Tuning an antibody against a response regulator receiver protein

The starting design is an antibody Fv modelled against a response regulator receiver protein from Sediminispirochaeta, where it sits across helices and a neighboring strand and loop.

Starting design: VH: EVQLVQSGAEVKKPGASVKVSCKASGYTFEISNMYWVRQAPGQGLEWIGEIGPEDGETNFNEKFKSRATLTVDTSTSTAYLELSSLRSEDTAVYYCARRLGQFYWGQGTLVTVSS VL: DIQMTQSPSSLSASVGDRVTITCKASQNTFVIKAWFQQKPGKAPKGLIRSGDILESGVPSRFSGSGSGTDFTLTISSLQPEDFATYYCQQKRRGIRTFGQGTKVEIK

Target: MLKVFFVDDDTSILNSFRRLLQYYRKQFDFSFFNNGNDAVASDIVPDVLITDAMMPGLSGMDLISLLKERIPGLITIILSGEVGASFPDELGIDYFLEKPCDVEDIIDILEKYEA

A model of the two together, with the target as the first chain:
């Protein structure tokens, strides 16, 4: 079962996705964090990181950089609300989704990595 | 099984309004957005807009934003499209659709606008 | 404002031919891409979701590919039941846009 981190400092967004993604808990193992530091400190080793790009403290890009260094096979997904956001190649980000995005858009990506 | 069942055909005069219903069954109604698409005779598909059943948030094709209203009734698992100030060019088949892993479409509702 | 250009607008091909239909977005977008088939008098049917995922029950001769502004639908060996109109769709910032359609006629 894929272990998936979902990180977003907006509590309303986080709670909405927690509720909707519960319909997929038999398929994926979700952990939800409202900041990057708690995600880095977790004892869980994720297969997939889904993170907001802009967060106070440890940004989504900083989070990706830190976790990819110790988890080379980590699949990374950025959620961005920024108009005209560019896609930096140097971070090795696998997917970009613009907000608002549907739960089904996330599930389609995750299903590509199921055994 | 997932089903989307739409209300019957309508005949309207220019300047009137029409309200098309789409009753969903076979799944948890709140899990994904319901969207509306129309197709004028001999023409392509045109997205009208969509609504999130959980939060009531809407997104519209700018062309329809001033005339279209999308609503849901979660107690009956029914979505509604209301289109006001009808014109002859609004004559089309109107579809509701949604995604639950796969795309599901209603059977379509013919709306004819004629004097 | 995102415009979709689908090409060709129509084509005529023989059974067994390889058919390619392209969509081009007017802007480089982080997009969710889909393909739909529609037969006369019927509702559209999903073929491809998220760019390359076959919908359930869709024959393996259908495939989707592409990235950025360009994406394609390929039918590797055209069959008589593939007579239909095909639409691409993209979604960006909650806005869905369909291509104008490609009518496929079997010779």

Numbering is sequential along each chain. Binder residues carry a VH or VL label, and all others belong to the target. VH Arg99 and VL Arg49, Lys91, Arg92 and Arg96 form salt bridges with an acidic stretch of the target running from Glu98 to Glu111. To one side, VH Ile31 rests against target Tyr23. All structures and binding effects here are computed and would need confirming by experiment.

Each candidate is built from the best design so far, called the parent, and compared with it.

Problem: How would you rate VL isoleucine 32 to serine for its effect on binding?

Solution: Beneficial, by prediction. The isoleucine lies against target Leu97 and Asp105, whereas serine hydrogen bonds to Asp105. A small hydroxyl probably suits this charged spot better than a hydrocarbon does. Although contacts with Glu104 and Val83 are lost elsewhere, this candidate becomes the parent.

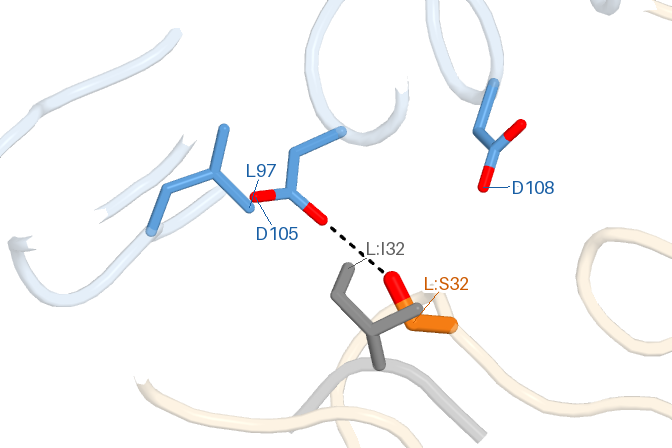
VL isoleucine 32 to serine, with the old side chain gray, the new one orange, and target Leu97, Asp105 and Asp108 blue. These views use one predicted model apiece and draw its polar contacts as dashes; the description keeps to bonds found in a majority of the models.

Problem: True or false: VL serine 50 to arginine would favor binding.

Solution: False; predicted binding worsens. Arginine reaches target Asp108 and Ile109, but gives up a backbone hydrogen bond to Lys112 and puts a positive charge near that lysine. Either could account for the loss, and the parent stays.

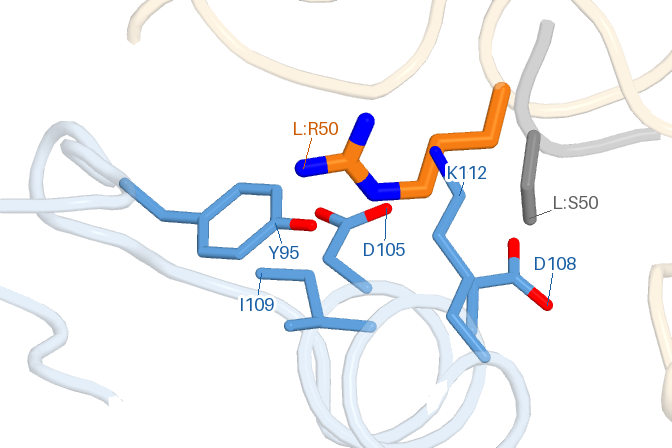
VL serine 50 to arginine, with target Asp108, Ile109 and Lys112.

Problem: Does VL phenylalanine 30 to tyrosine, with VL glycine 94 to glutamate, improve binding?

Solution: No, the pair is predicted to weaken it and is dropped. Both aromatic rings contact target Phe96. Glutamate presses against Pro100, which glycine only grazes, but brings its negative charge near Asp102. Repulsion is plausible, though neither change is tested alone.

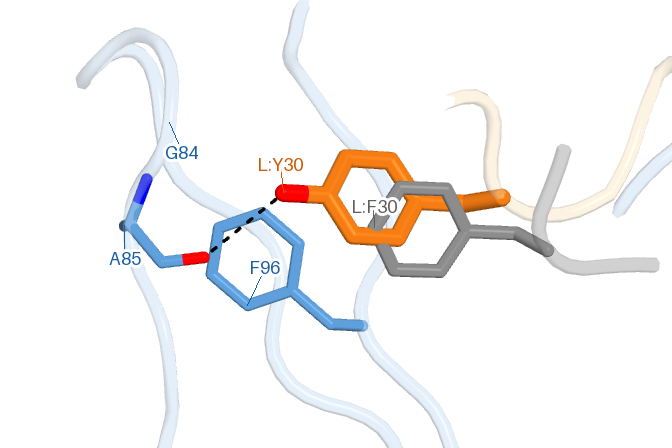
VL phenylalanine 30 to tyrosine, with target Gly84, Ala85 and Phe96.

Problem: Does VL valine 31 to phenylalanine, with VL aspartate 52 to tyrosine, hurt binding?

Solution: Yes, modelled binding suffers, so the parent stands. Phenylalanine keeps valine's contacts with target Tyr95 and Ile109 and adds Leu97. Tyrosine replaces a salt bridge to Lys112 with a hydrogen bond and packing. The lost charge pair or the added bulk may outweigh the new contacts.

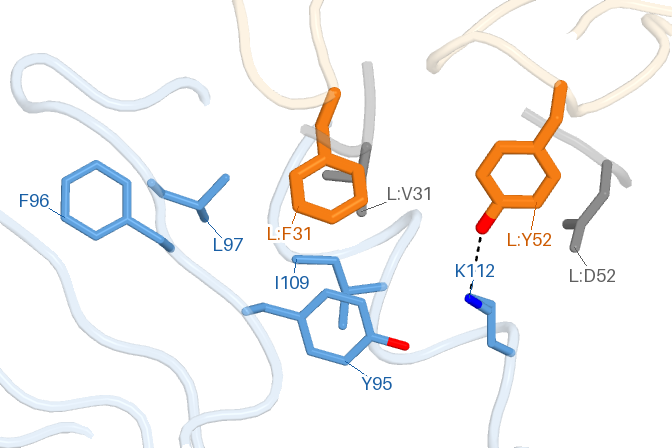
VL valine 31 to phenylalanine and aspartate 52 to tyrosine, with target Tyr95, Leu97, Ile109 and Lys112.

Problem: Tell me whether VL arginine 49 to glutamine gains or loses affinity.

Solution: It loses a great deal of predicted affinity and is discarded. This framework arginine forms a salt bridge with target Glu111, and with neutral glutamine the antibody cannot be placed reliably. The charge pair appears to be an anchor.

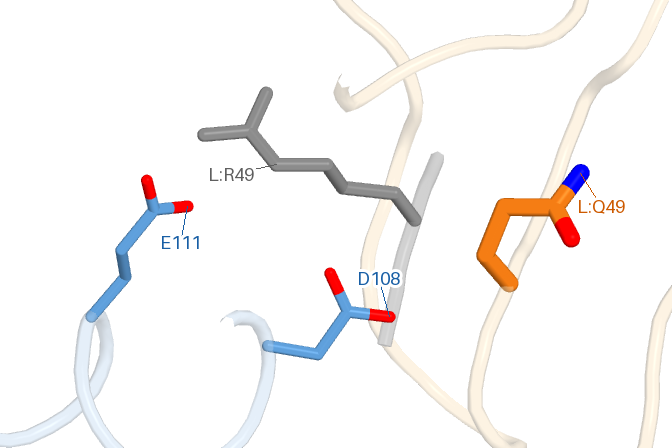
VL arginine 49 to glutamine, with target Asp108 and Glu111.

Problem: How would you rate VH arginine 99 to aspartate?

Solution: Very harmful, by prediction, so it is not kept. In CDR-H3, the arginine lies along target Glu104 and pairs with Asp108. The candidate yields no dependable model of the complex, perhaps because these acids repel an aspartate.

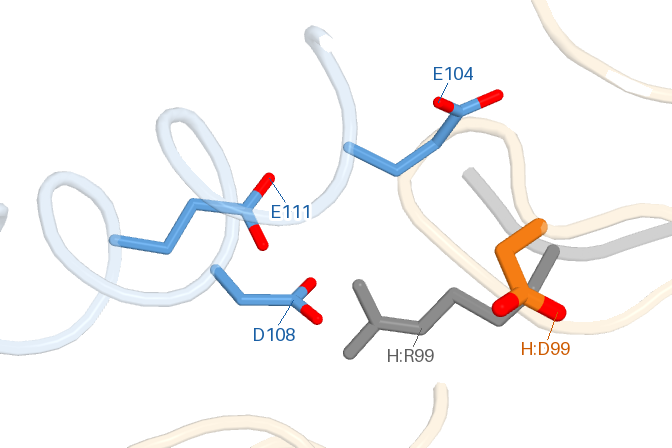
VH arginine 99 to aspartate, with target Glu104, Asp108 and Glu111.

Problem: Does VH isoleucine 31 to tyrosine, with VH arginine 99 to proline, improve binding?

Solution: No, computed binding is far worse, and the parent remains. The isoleucine contacts target Tyr23 and the arginine bridges to Asp108, but the new arrangement is too uncertain to read. Losing the arginine is again a suspect, though tyrosine may contribute.

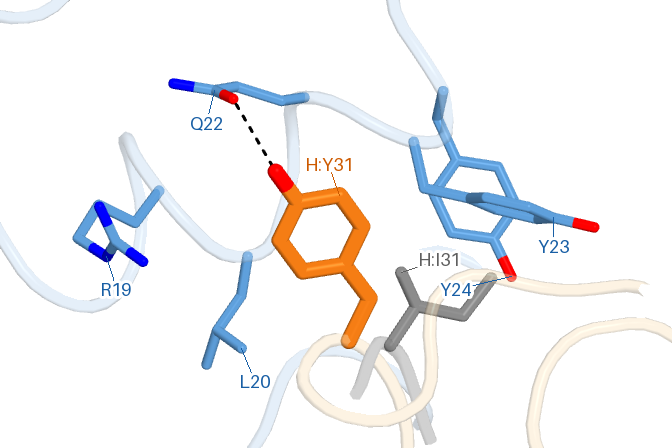
VH isoleucine 31 to tyrosine, with target Leu20, Tyr23 and Tyr24.

Problem: Does VH leucine 100 to valine hurt binding?

Solution: No, predicted binding is essentially unchanged. Leucine only brushes target Tyr24 and Glu104, and valine brushes Glu104 alone, so shortening the side chain probably costs little. Contacts gained elsewhere bring no clear advantage, and leucine stays.

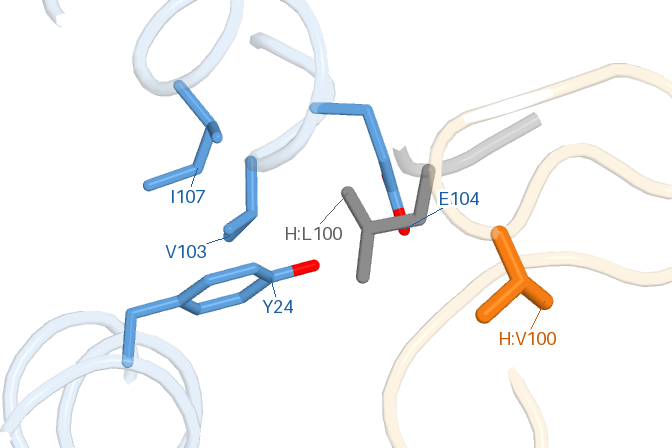
VH leucine 100 to valine, with target Tyr24, Glu104 and Ile107.

Problem: Does VH arginine 99 to phenylalanine, with VH leucine 100 to phenylalanine, gain or lose affinity?

Solution: Predicted affinity falls sharply, and neither change is kept. No trustworthy placement emerges. A phenyl ring cannot replace the salt bridge to target Asp108, and adjacent rings may also crowd the surface near Glu104.

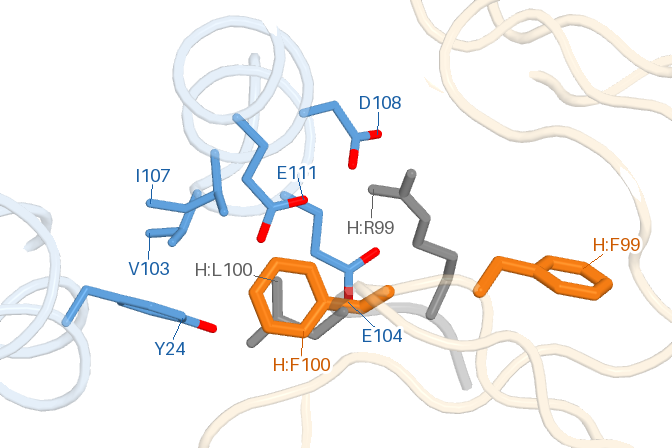
VH arginine 99 and leucine 100 each to phenylalanine, with target Tyr24, Glu104 and Asp108.

Problem: Tell me whether VL serine 50 to asparagine gains or loses affinity.

Solution: It loses affinity in the model, so serine stays. Asparagine contacts target Asp108 but, like arginine, forfeits the backbone hydrogen bond to Lys112. Since asparagine is neutral, that bond is a likelier shared explanation than charge.

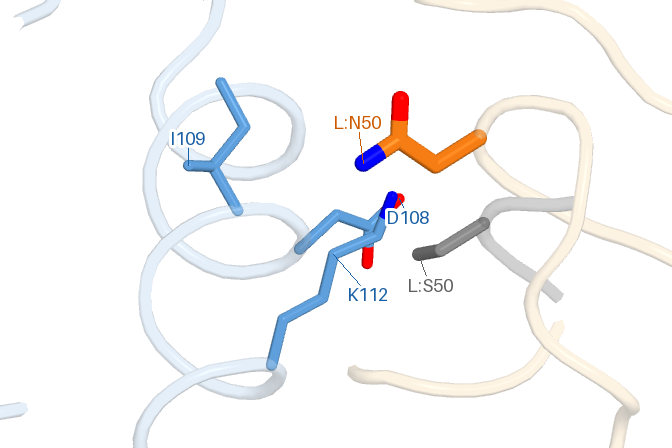
VL serine 50 to asparagine, with target Asp108, Ile109 and Lys112.

Problem: How would you rate VL phenylalanine 30 to histidine, with VL glycine 94 to leucine?

Solution: Beneficial, by prediction, and both enter the parent. Histidine keeps the contact with target Phe96. Where glycine hardly reaches Pro100, leucine covers Pro100, Cys101 and Asp102. Filling this space without a negative charge may help, though the credit cannot be divided. Elsewhere, VL Ser50 gains a hydrogen bond to Glu111, while VH Glu50 nears the like-charged Glu104.

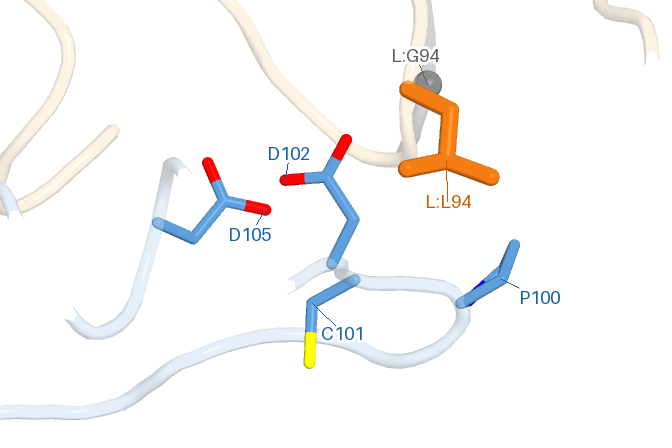
VL glycine 94 to leucine, with target Pro100, Cys101 and Asp102.

Problem: True or false: VH isoleucine 31 to methionine, with VL arginine 96 to lysine, would favor binding.

Solution: False; expected binding is about the same, and the parent is retained. Methionine keeps the contact with target Tyr23 and adds packing and a backbone hydrogen bond to Tyr24. Lysine preserves the salt bridge to Glu104, suggesting that either positive side chain can serve.

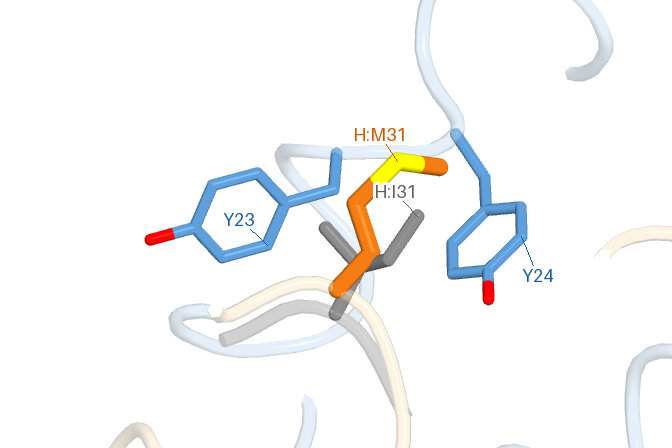
VH isoleucine 31 to methionine, with target Tyr23 and Tyr24.

Problem: Does VL valine 31 to proline, with VL serine 32 to leucine, hurt binding?

Solution: Yes, predicted binding drops steeply, and the pair is set aside. Proline keeps target Ile109 but loses Tyr95. Leucine lies against Asp105 and Asp108, where the parent's serine makes hydrogen bonds. Covering acids with hydrocarbon is probably costly, and proline may also strain the loop.

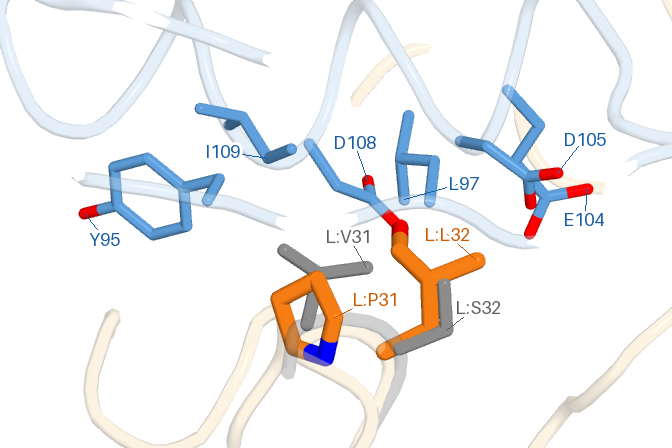
VL valine 31 to proline and serine 32 to leucine, with target Tyr95, Asp105, Asp108 and Ile109.

Problem: Does VL arginine 92 to proline gain or lose affinity?

Solution: It loses heavily in the prediction, so arginine stays. The salt bridge to target Glu98 disappears, and proline finds no lasting contact. VL Val31 also lets go of Tyr95 and Ile109, which suggests a disturbance spreading beyond CDR-L3.

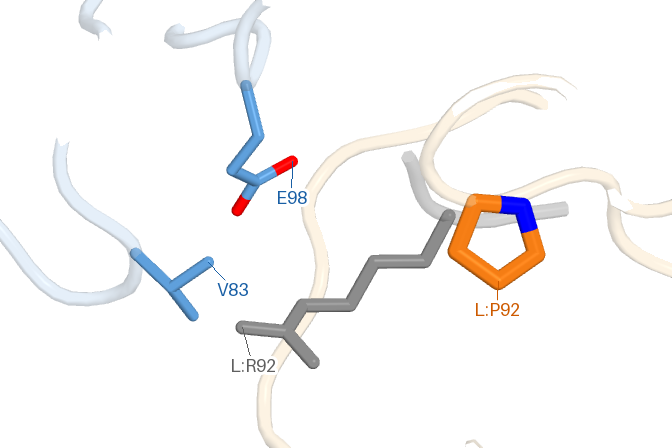
VL arginine 92 to proline, with target Val83 and Glu98.

Problem: How would you rate VL leucine 94 to isoleucine, with VL arginine 96 to serine?

Solution: Very harmful, as computed, and the parent holds. The leucine covers the target's Pro100 loop and the arginine pairs with Glu104, while the candidate has no reliable bound arrangement. The missing charge is a plausible cause, but isoleucine's different branching could matter too.

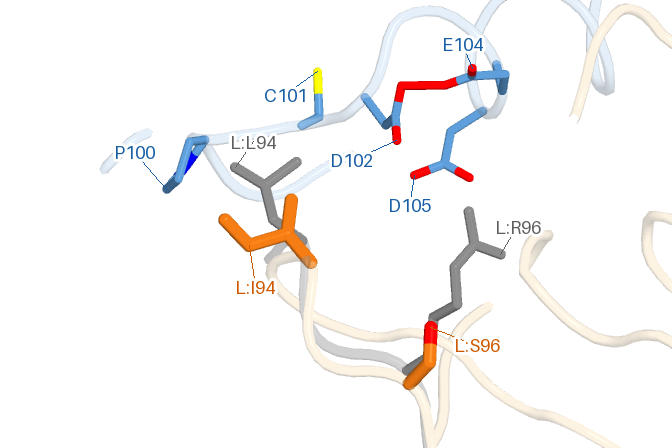
VL leucine 94 to isoleucine and arginine 96 to serine, with target Pro100, Asp102 and Glu104.

Problem: True or false: VL serine 50 to threonine would favor binding.

Solution: False; predicted binding is roughly level, and serine is retained. Threonine gives up hydrogen bonds to target Asp108 and Glu111 and instead leans on Asp108 and Lys112. It keeps the backbone hydrogen bond to Lys112, supporting the idea that this bond matters.

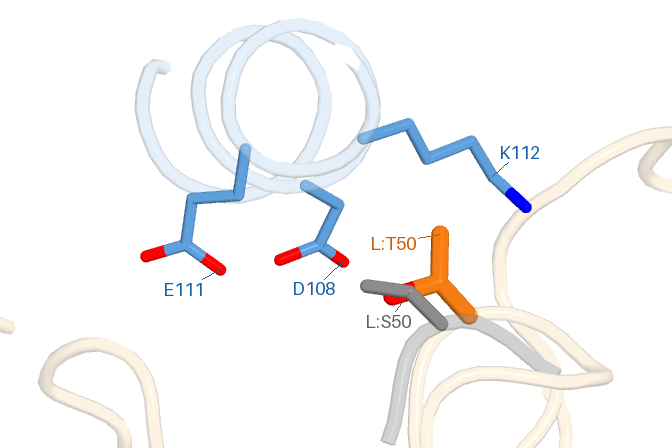
VL serine 50 to threonine, with target Asp108, Glu111 and Lys112.

Problem: Does VH glutamate 54 to aspartate, with VH glycine 101 to proline, improve binding?

Solution: Yes, modelled binding improves, and both are kept. The shorter acid retains the salt bridge to target Arg19 and the contact with Leu20, adding packing and a hydrogen bond to Tyr23. Glycine has no steady partner and proline only skims Glu111, but neighboring VH Leu100 now settles against Tyr24, Glu104 and Ile107. Proline may steady the loop, though either change could supply the gain.

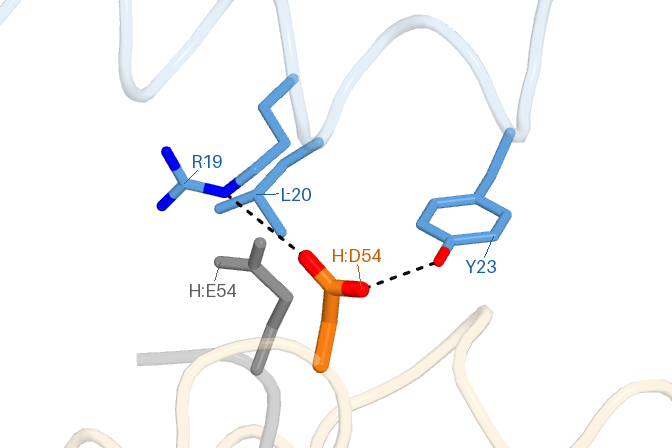
VH glutamate 54 to aspartate, with target Arg19, Leu20 and Tyr23.

This candidate is the best overall, carrying VL His30, Ser32 and Leu94 with VH Asp54 and Pro101. Its interface is modelled with confidence, and it is predicted to bind far better than the starting design.

Final design: VH: EVQLVQSGAEVKKPGASVKVSCKASGYTFEISNMYWVRQAPGQGLEWIGEIGPDDGETNFNEKFKSRATLTVDTSTSTAYLELSSLRSEDTAVYYCARRLPQFYWGQGTLVTVSS VL: DIQMTQSPSSLSASVGDRVTITCKASQNTHVSKAWFQQKPGKAPKGLIRSGDILESGVPSRFSGSGSGTDFTLTISSLQPEDFATYYCQQKRRLIRTFGQGTKVEIK

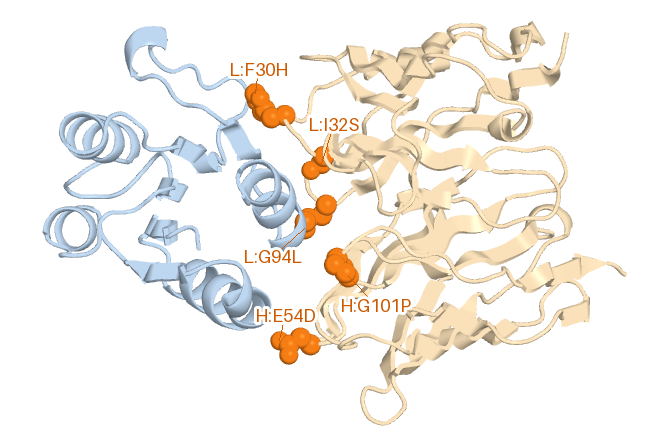
The final complex, with the target pale blue, the binder pale orange, and side chains that differ from the start as orange spheres.

The predictions favor a binder that meets the target's acidic face with positive side chains: VH Arg99 at Asp108 and Glu111, VL Arg49 at Glu111, VL Arg92 at Glu98, and arginine or perhaps lysine at VL 96 for Glu104. VL Lys91 joins this network, though it is never varied. Where the target turns positive, acids fit, with VL Asp52 at Lys112 and VH Asp54 at Arg19.

Between these charges, the predictions favor small hydroxyl groups: serine at VL 32, and serine or threonine at VL 50. Nonpolar packing comes from VL Leu94 on the Pro100 loop, VL Val31 on Tyr95 and Ile109, and VH Ile31 and Leu100 around Tyr23 and Tyr24.

They disfavor removing the positive anchors or placing larger side chains at VL 50. Paired changes also caution, less directly, against an acid at VL 94 and bulky rings at VL 31 and 52. Extra packing is generally a poor trade here when it costs a salt bridge or leaves a target acid without its hydrogen bond.